# Pairing a minibinder with a strand of ATG10

A lone tryptophan sits among arginines and a lysine at one end of this site on ATG10, a ubiquitin-like-conjugating enzyme from Pichia angusta. Beside it runs a strand whose backbone pairs with a 68-residue minibinder. None of these binders has been made or assayed, so every structure and binding effect here is a prediction.

Target sequence: MKENVFENNVAQLAHYIRHKCTNVRTERTVIFALACRDNIQLEIVVFYHQTYAAPLLTFRIWQLQVSDDIETRRLVFDQTLIDKLVTRNGSLRVDRRVDPAITLVDHPVLGKPFYQLHPCQSAQLLEDVALQGPESLEFWWNFYSSVLI

Starting binder: GIYVLRHYLASDPELKRPVAQEFIDAEPEEIAAIALRKMLYPPGDTYRVFLMDEQGRLDLVEQFRVRQ

Computed backbone of the complex, before any changes:
Amino acid sequence: MKENVFENNVAQLAHYIRHKCTNVRTERTVIFALACRDNIQLEIVVFYHQTYAAPLLTFRIWQLQVSDDIETRRLVFDQTLIDKLVTRNGSLRVDRRVDPAITLVDHPVLGKPFYQLHPCQSAQLLEDVALQGPESLEFWWNFYSSVLI
Amino acid sequence: GIYVLRHYLASDPELKRPVAQEFIDAEPEEIAAIALRKMLYPPGDTYRVFLMDEQGRLDLVEQFRVRQ
């Protein structure tokens, strides 16, 4: 996907993302969002990666806890928790073709440790079928976000 | 690593102006217990723990709030 396609449609993508996420905001061409599931909060950051020439979905995990009237929100880096959170639909063969590597990286935009969903060949194939513009970004988002939420 | 503990009053719900700050040299598994021991537990106040990197930049890693 070309960078200008992403940049021209980031606001529409941010609006679309609200179907699964809360606290959605955009700073320049970077989308920030939260998704809660049980006692886990995902901090999601969507941006265009120059080297991959593609949008990337990156995230951090916060554990939420209430004990003795103290609300705690704690950042965790735990691959076992990620494996547990990865959601697969009933069509596991499709998910295996999309088998995106999830790695802990220094975030290129934020300069902090984040998990990154790598672009995969199956996602590129689906994007190539999609039309240019906002609909291709919605396809991209649905494809990658379904791994987590 | 070097942690920063910031204390915010309940009157500052946007967490813009900490009223106290403390630097703590601790291991990652120790910092939550250390921070909890230092909290005064006023209802509605918030405490934030930041990890300081080599450039002195702060990254939020934990937050506590005493419920009303």

At the start, binder Val61, Gln63 and Arg65, in the fourth strand, and Arg67, just beyond it, form backbone hydrogen bonds with target Leu75, Arg73, Glu71 and Asp69, respectively. Each step makes its swaps in the baseline, the best binder up to that point.

## The paired strand

Q: What does A32S + V61I do in the binder's helix and fourth strand?

A: The modelled interface improves, and both swaps enter the baseline. Binder Ile61 keeps valine's backbone bond to target Leu75 and now also rests against that leucine. Binder Ser32 grazes target Arg74, where alanine has no lasting contact. The added hydrophobic contact is a plausible cause, though the swaps are not separated.

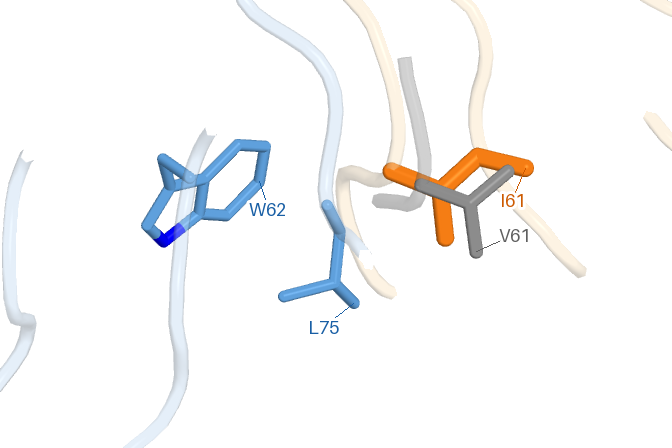
V61I beside target Trp62 and Leu75, with the old side chain gray, the new one orange and target residues blue. In every panel, a dashed line is a polar contact in that particular model; only those that persist from model to model count as bonds in the text.

Q: How does R65V + V66H fare farther along the strand?

A: It comes out behind in the prediction and is dropped. Binder Val65 retains the backbone bond to target Glu71, while position 66 trades a faint touch on target Asp69 for packing against Ile70. Binder Ser32 and Leu36 gain contacts, but Tyr41, Ile61 and Arg67 lose their packing on target Ile70, Leu75 and Val66, respectively, which may outweigh the gains.

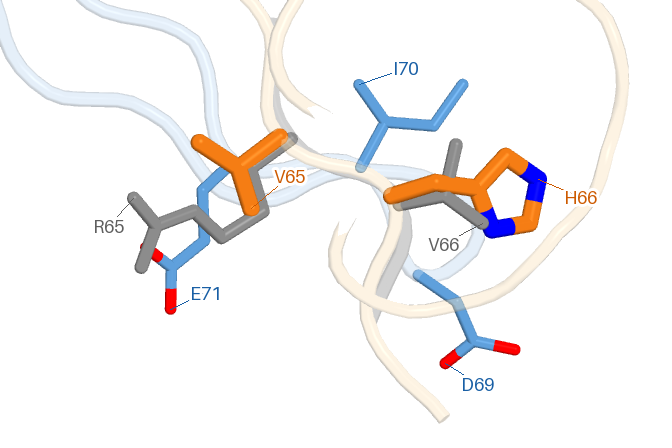
R65V + V66H with target Asp69, Ile70 and Glu71.

Q: What about L60W + I61L, two hydrophobic swaps early in the strand?

A: The pair is predicted to be harmful, so the baseline stands. Binder Trp60 meets target Trp62, as leucine does, and also reaches Arg73. Binder Leu61 keeps its backbone bond but stops packing against target Leu75, suggesting that side-chain shape matters here. Binder Arg67 also shifts its salt bridge from target Glu71 to Asp69.

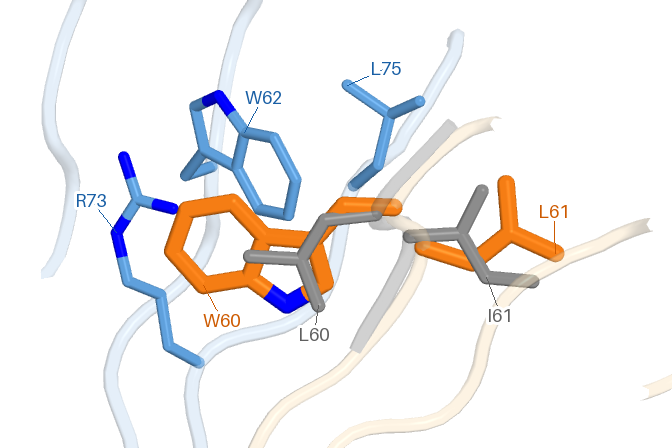
L60W + I61L with target Trp62, Arg73 and Leu75.

Q: What happens when D59R + E62Q + R65Q alters the strand's charges?

A: The design scores far below the baseline and has no reliable placement on the target. In the baseline, binder Asp59 forms salt bridges with target Arg60 and Lys112, Glu62 lies against target Thr72 and Arg74, and Arg65 pairs with target Glu71. An arginine at 59 would face two positive charges, so repulsion is a reasonable suspect.

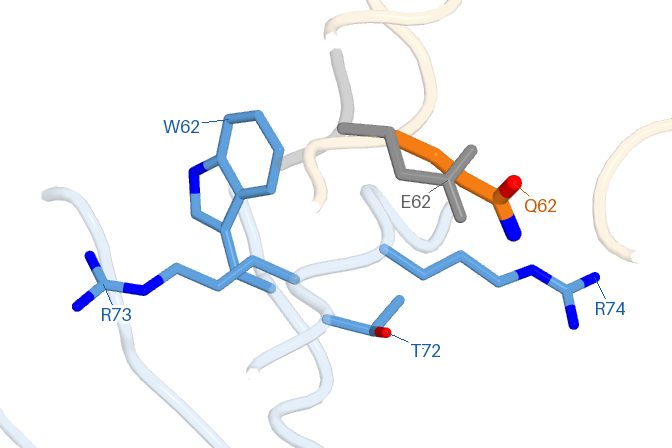
E62Q with target Trp62, Thr72, Arg73 and Arg74.

Q: What comes of D59E + F64T in the same strand?

A: The modelled interface deteriorates sharply, and the binder's position becomes uncertain. Glutamate preserves the charge at binder position 59, whereas threonine removes the ring that binder Phe64 lays across target Ile70 and Thr72. Losing that broad nonpolar surface seems the likelier cause.

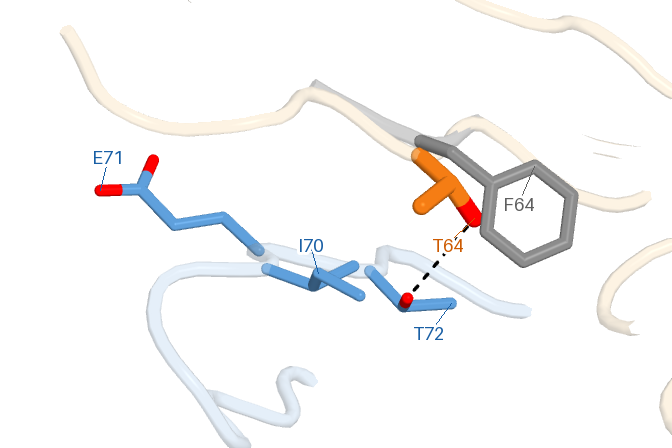
F64T with target Ile70, Glu71 and Thr72.

## The strand's tip and the adjoining loop

Q: How does D59E + R67K, which conserves both charges, compare?

A: It scores slightly below the baseline and is not kept. Binder Glu59 still bridges to target Arg60 and Lys112. In the loop, binder Lys67 holds the backbone bond to target Asp69 but lacks arginine's salt bridge to target Glu71 and its contact with target Val66. Arginine's broader tip may span this patch better, although binder Ile61 also loses its packing.

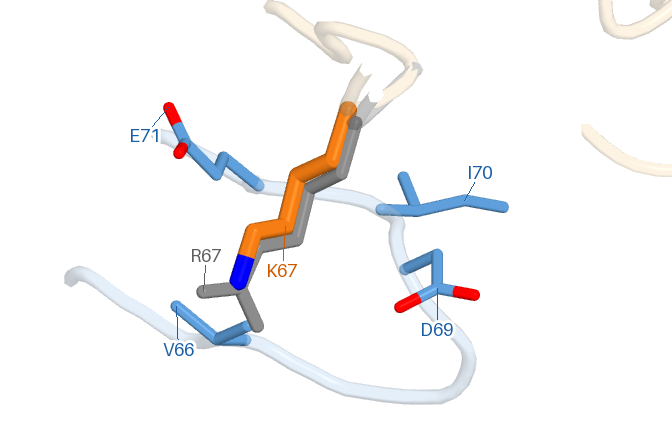
R67K with target Val66, Asp69, Ile70 and Glu71.

Q: What do two tyrosines, F64Y + R65Y, do near the strand's tip?

A: They are predicted to be very harmful, leaving no dependable bound arrangement. A hydroxyl on the binder's ring at 64 may fit poorly against target Ile70 and Thr72. Alternatively, a bulky ring replacing binder Arg65 may disturb the pairing with target Glu71. This step cannot distinguish the two.

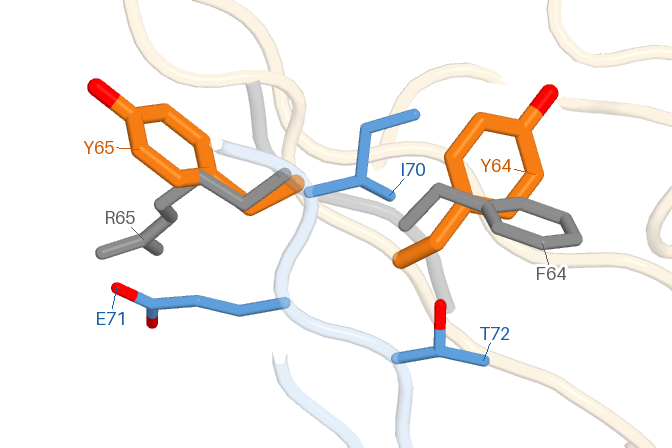
F64Y + R65Y with target Ile70, Glu71 and Thr72.

Q: And if R65I + R67H replaces both arginines at this end?

A: The design falls far behind in the prediction. Both backbone bonds survive and binder Ile65 leans on target Glu71, but His67 offers that glutamate a hydrogen bond in place of a salt bridge and no longer reaches target Val66. Binder Tyr41 and Glu62 let go of target Ile70 and Thr72, and binder Arg48 approaches the like-charged target Arg73. These costs may add up.

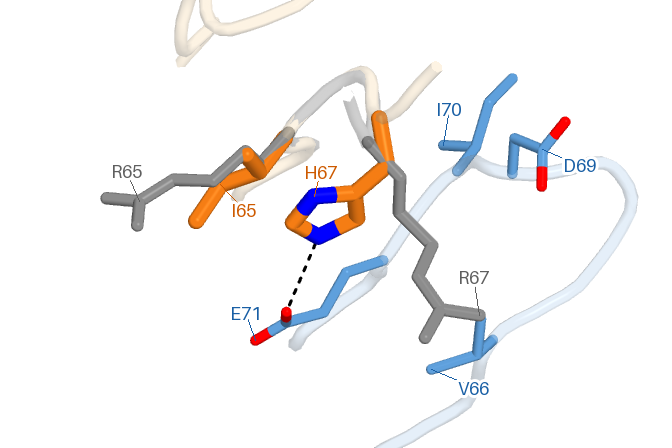
R65I + R67H with target Val66, Asp69, Ile70 and Glu71.

## The basic patch and the outlying surface

Q: What is the effect of Q55D + I61V, in a loop and the paired strand?

A: The step is predicted to be harmless, but brings no gain and is not adopted. Binder position 55 has no stable target contact either way. Binder Val61 keeps the backbone bond to target Leu75 and gives up the packing, so that contact may be worth less than the first step suggests.

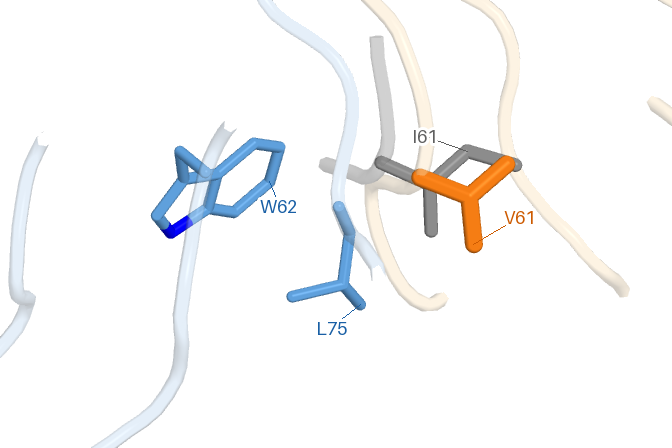
I61V with target Trp62 and Leu75.

Q: Where does D59E + I61V + E62Q leave the strand?

A: The modelled interface deteriorates, and the baseline stays. Binder Glu59 maintains both salt bridges, but Val61 stops packing against target Leu75, and Gln62 touches target Arg74 without reaching Thr72. Thinner packing and the loss of a negative charge beside an arginine could together explain the result.

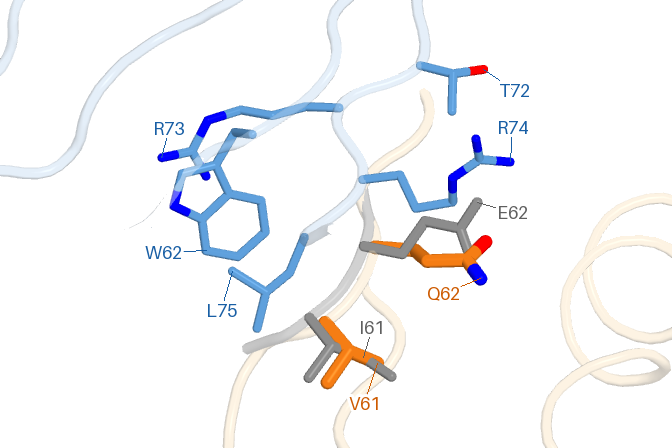
I61V + E62Q with target Trp62, Thr72, Arg73, Arg74 and Leu75.

Q: What does K16E + Q21E do in a binder loop and the second strand?

A: It comes out slightly ahead in the prediction and becomes the baseline. Neither position has a persistent target contact before or after. A more negative binder may suit this arginine-rich site, but no direct contact accounts for the gain.

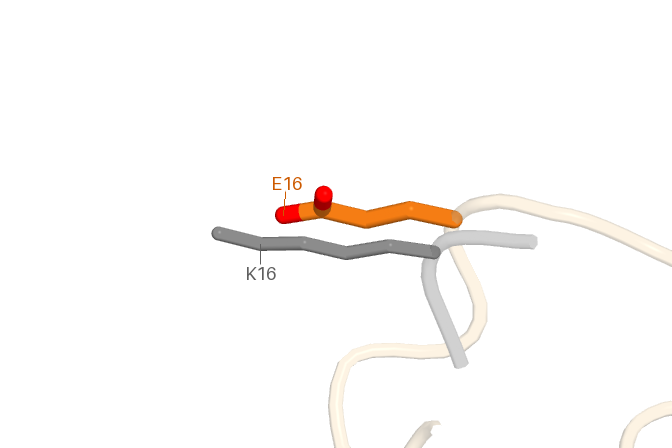
K16E, with no target residue near enough to draw.

Q: Back on the paired strand, how does D59E + L60E + R65N fare?

A: It scores about level with the baseline, which is retained. Binder Glu59 keeps its salt bridges, and Glu60 lies against target Trp62 as leucine does, presumably through its methylene groups. Binder Asn65 preserves the backbone bond to target Glu71 but loses the salt bridge Arg65 makes in this baseline. Binder Val66 gains contact with target Ile70, perhaps in compensation.

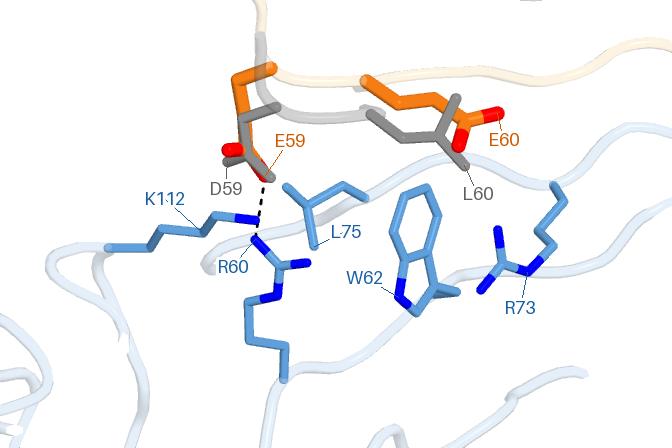
D59E + L60E with target Arg60, Trp62, Arg73, Leu75 and Lys112.

Q: What follows when I61F + Q63W adds aromatic rings to the strand?

A: The modelled interface deteriorates greatly, with no trustworthy placement for the binder. Binder Ile61 and Gln63 normally bond to the backbone of target Leu75 and Arg73. Their side chains point from the same face of the strand, so two large rings there may crowd the pairing.

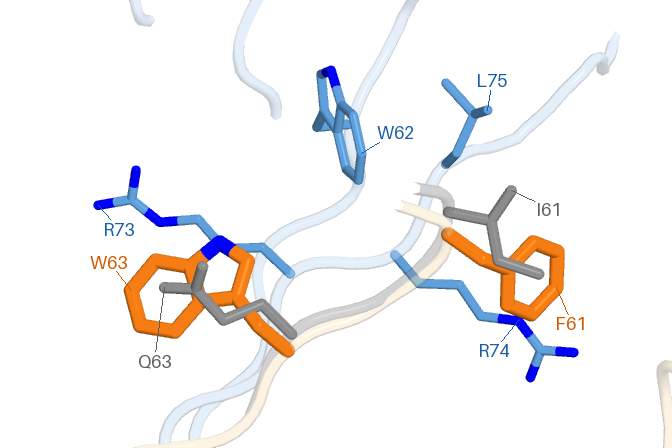
I61F + Q63W with target Trp62, Arg73, Arg74 and Leu75.

## Around target Ile70 and the binder's helix

Q: What does E62Q + R65H + R67Y do along the strand and loop?

A: The prediction is essentially a tie, and the swaps are left out. Binder Gln62 loses target Thr72, and both salt bridges to target Glu71 disappear. However, binder Tyr67 keeps arginine's packing against target Val66, Asp69 and Glu71 and hydrogen-bonds to the glutamate, while binder Met39 gains target Ile70. Reach and hydrogen bonding may stand in for charge at 67.

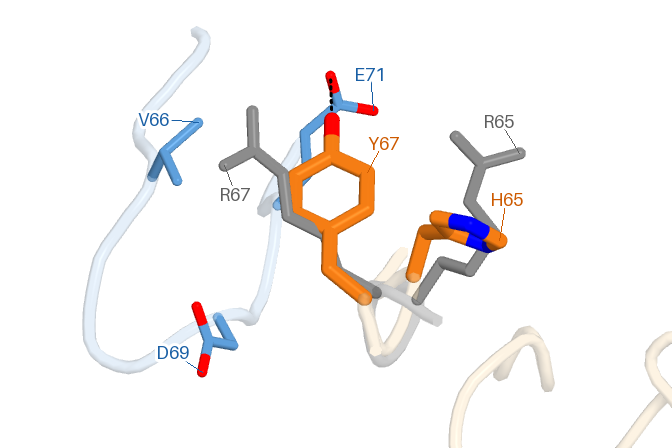
R65H + R67Y with target Val66, Asp69 and Glu71.

Q: How does the helix respond to E30D + L36R?

A: The pair is predicted to be harmless, with no advantage, so the baseline holds. Binder Leu36 only brushes target Ile70, whereas Arg36 settles against it and hydrogen-bonds to target Thr72. Binder position 30 stays out of steady contact. Extra contacts do not necessarily strengthen predicted binding, perhaps because pinning down a flexible arginine has a cost.

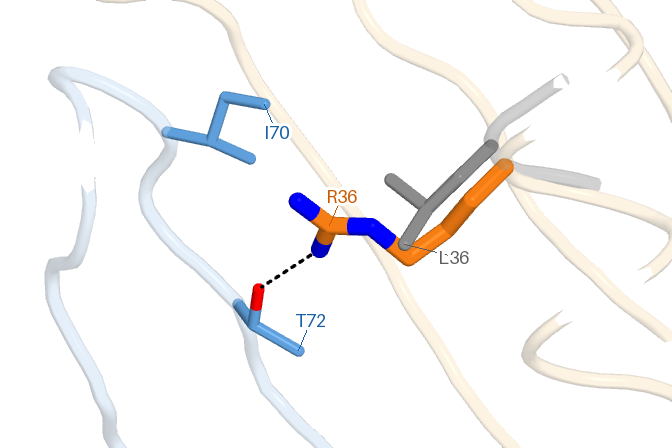
L36R with target Ile70 and Thr72.

Q: What about S32Y + Q63K + R67N, spread over helix, strand and loop?

A: It scores far below the baseline, and its contacts cannot be read with confidence. Binder Tyr32 adds bulk where serine just reaches target Arg74, Lys63 brings a positive charge opposite target Arg73, and Asn67 is much shorter than the arginine that bridges to target Glu71. Any of these could contribute.

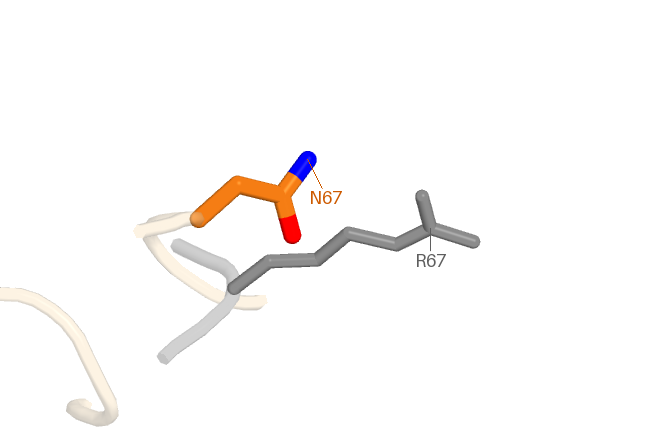
R67N, with the old binder laid onto the new pose and no target residue close enough to draw.

## The supporting fold and the strand it carries

Q: What comes of G1M + P42A + V49I, in the binder's first strand, a loop and the third strand?

A: The design comes out far ahead in the prediction, and all three swaps join the baseline. None of these positions holds a target contact before or after, yet binder Val66 now packs against target Ile70. The swaps may help the fold present its paired strand, but the contacts do not explain so large a gain or single out one swap.

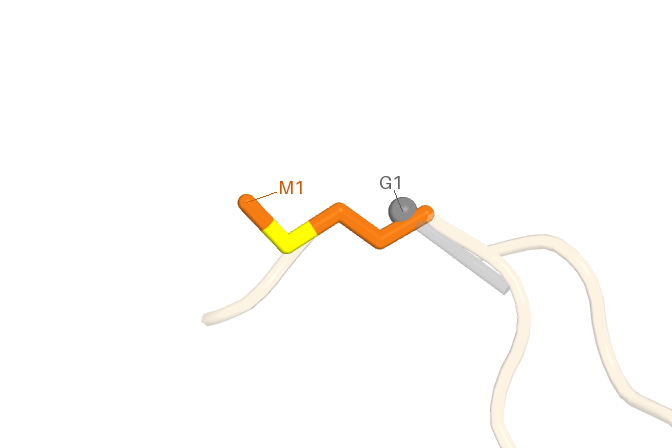
G1M, with no target residue within drawing range.

Q: What does E30D + A42I change in the helix and that same loop?

A: The modelled interface is about unchanged, and neither swap is kept. Both binder positions remain without regular target contact. Position 42 seems to tolerate either a small or a branched nonpolar side chain.

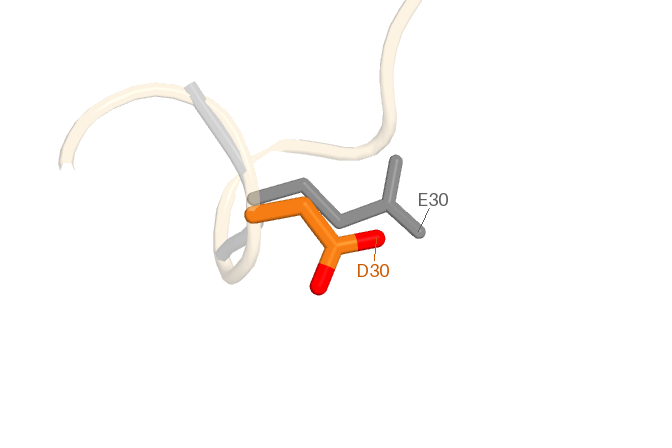
E30D, with no target residue near enough to show.

Q: How does I61V + E62Q fare in the middle of the paired strand?

A: It is predicted to be slightly harmful and is set aside. Binder Val61 still packs against target Leu75 here, and Gln62 still meets target Thr72 and Arg74. The losses lie elsewhere, in the packing of binder Asp59 on target Lys112 and of binder Val66 on target Ile70, suggesting a subtle shift of the strand.

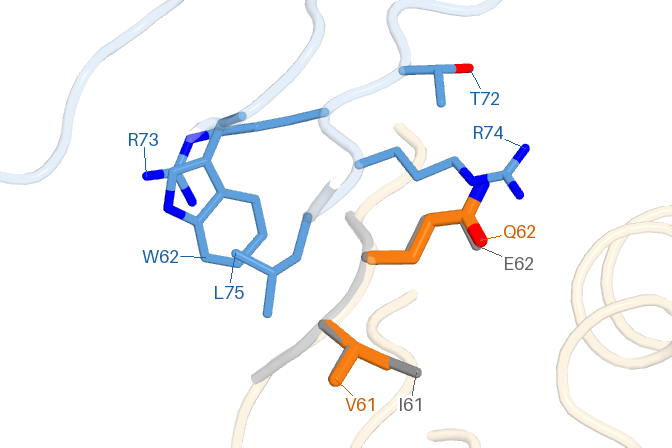
I61V + E62Q with target Trp62, Thr72, Arg73, Arg74 and Leu75.

## The whole interface

The best design carries G1M + K16E + Q21E + A32S + P42A + V49I + V61I. It scores far above the start, and its interface is predicted with confidence.

Final binder: MIYVLRHYLASDPELERPVAEEFIDAEPEEISAIALRKMLYAPGDTYRIFLMDEQGRLDLIEQFRVRQ

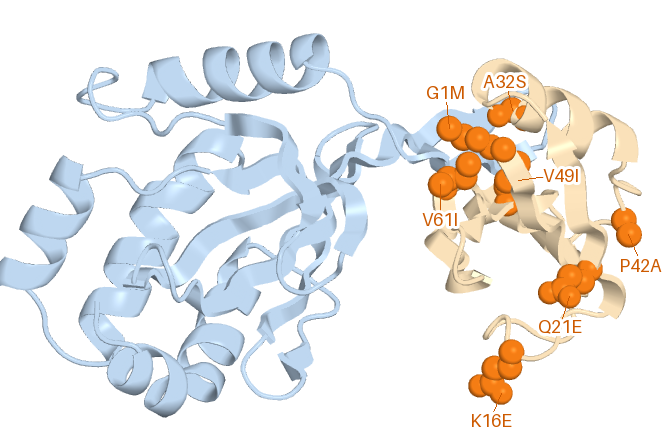
The final complex, with the target pale blue, the binder pale orange and side chains that differ from the start as orange spheres.

The predictions favor a binder strand whose positions 61, 63, 65 and 67 pair with the backbone of target Leu75, Arg73, Glu71 and Asp69. At the basic end, they favor an acid at binder position 59 for target Arg60 and Lys112, and a side chain at 60 that can lie on target Trp62. Isoleucine at 61, with valine close behind, and glutamate at 62 suit target Leu75 and Arg74. At the other end, binder Phe64, Val66 and Tyr41 gather around target Ile70, and position 67 does best with a long, hydrogen-bonding side chain such as arginine or, in one combination, tyrosine. Binder position 65 appears not to need its charge.

The changes to avoid, each seen only alongside other swaps, are a positive charge at binder position 59 or 63, large rings at 61 and 63, replacement of Phe64, and a short residue at 67. With the strand intact, the predictions also favor tuning the fold behind it, where the largest gain comes from residues with no steady target contact.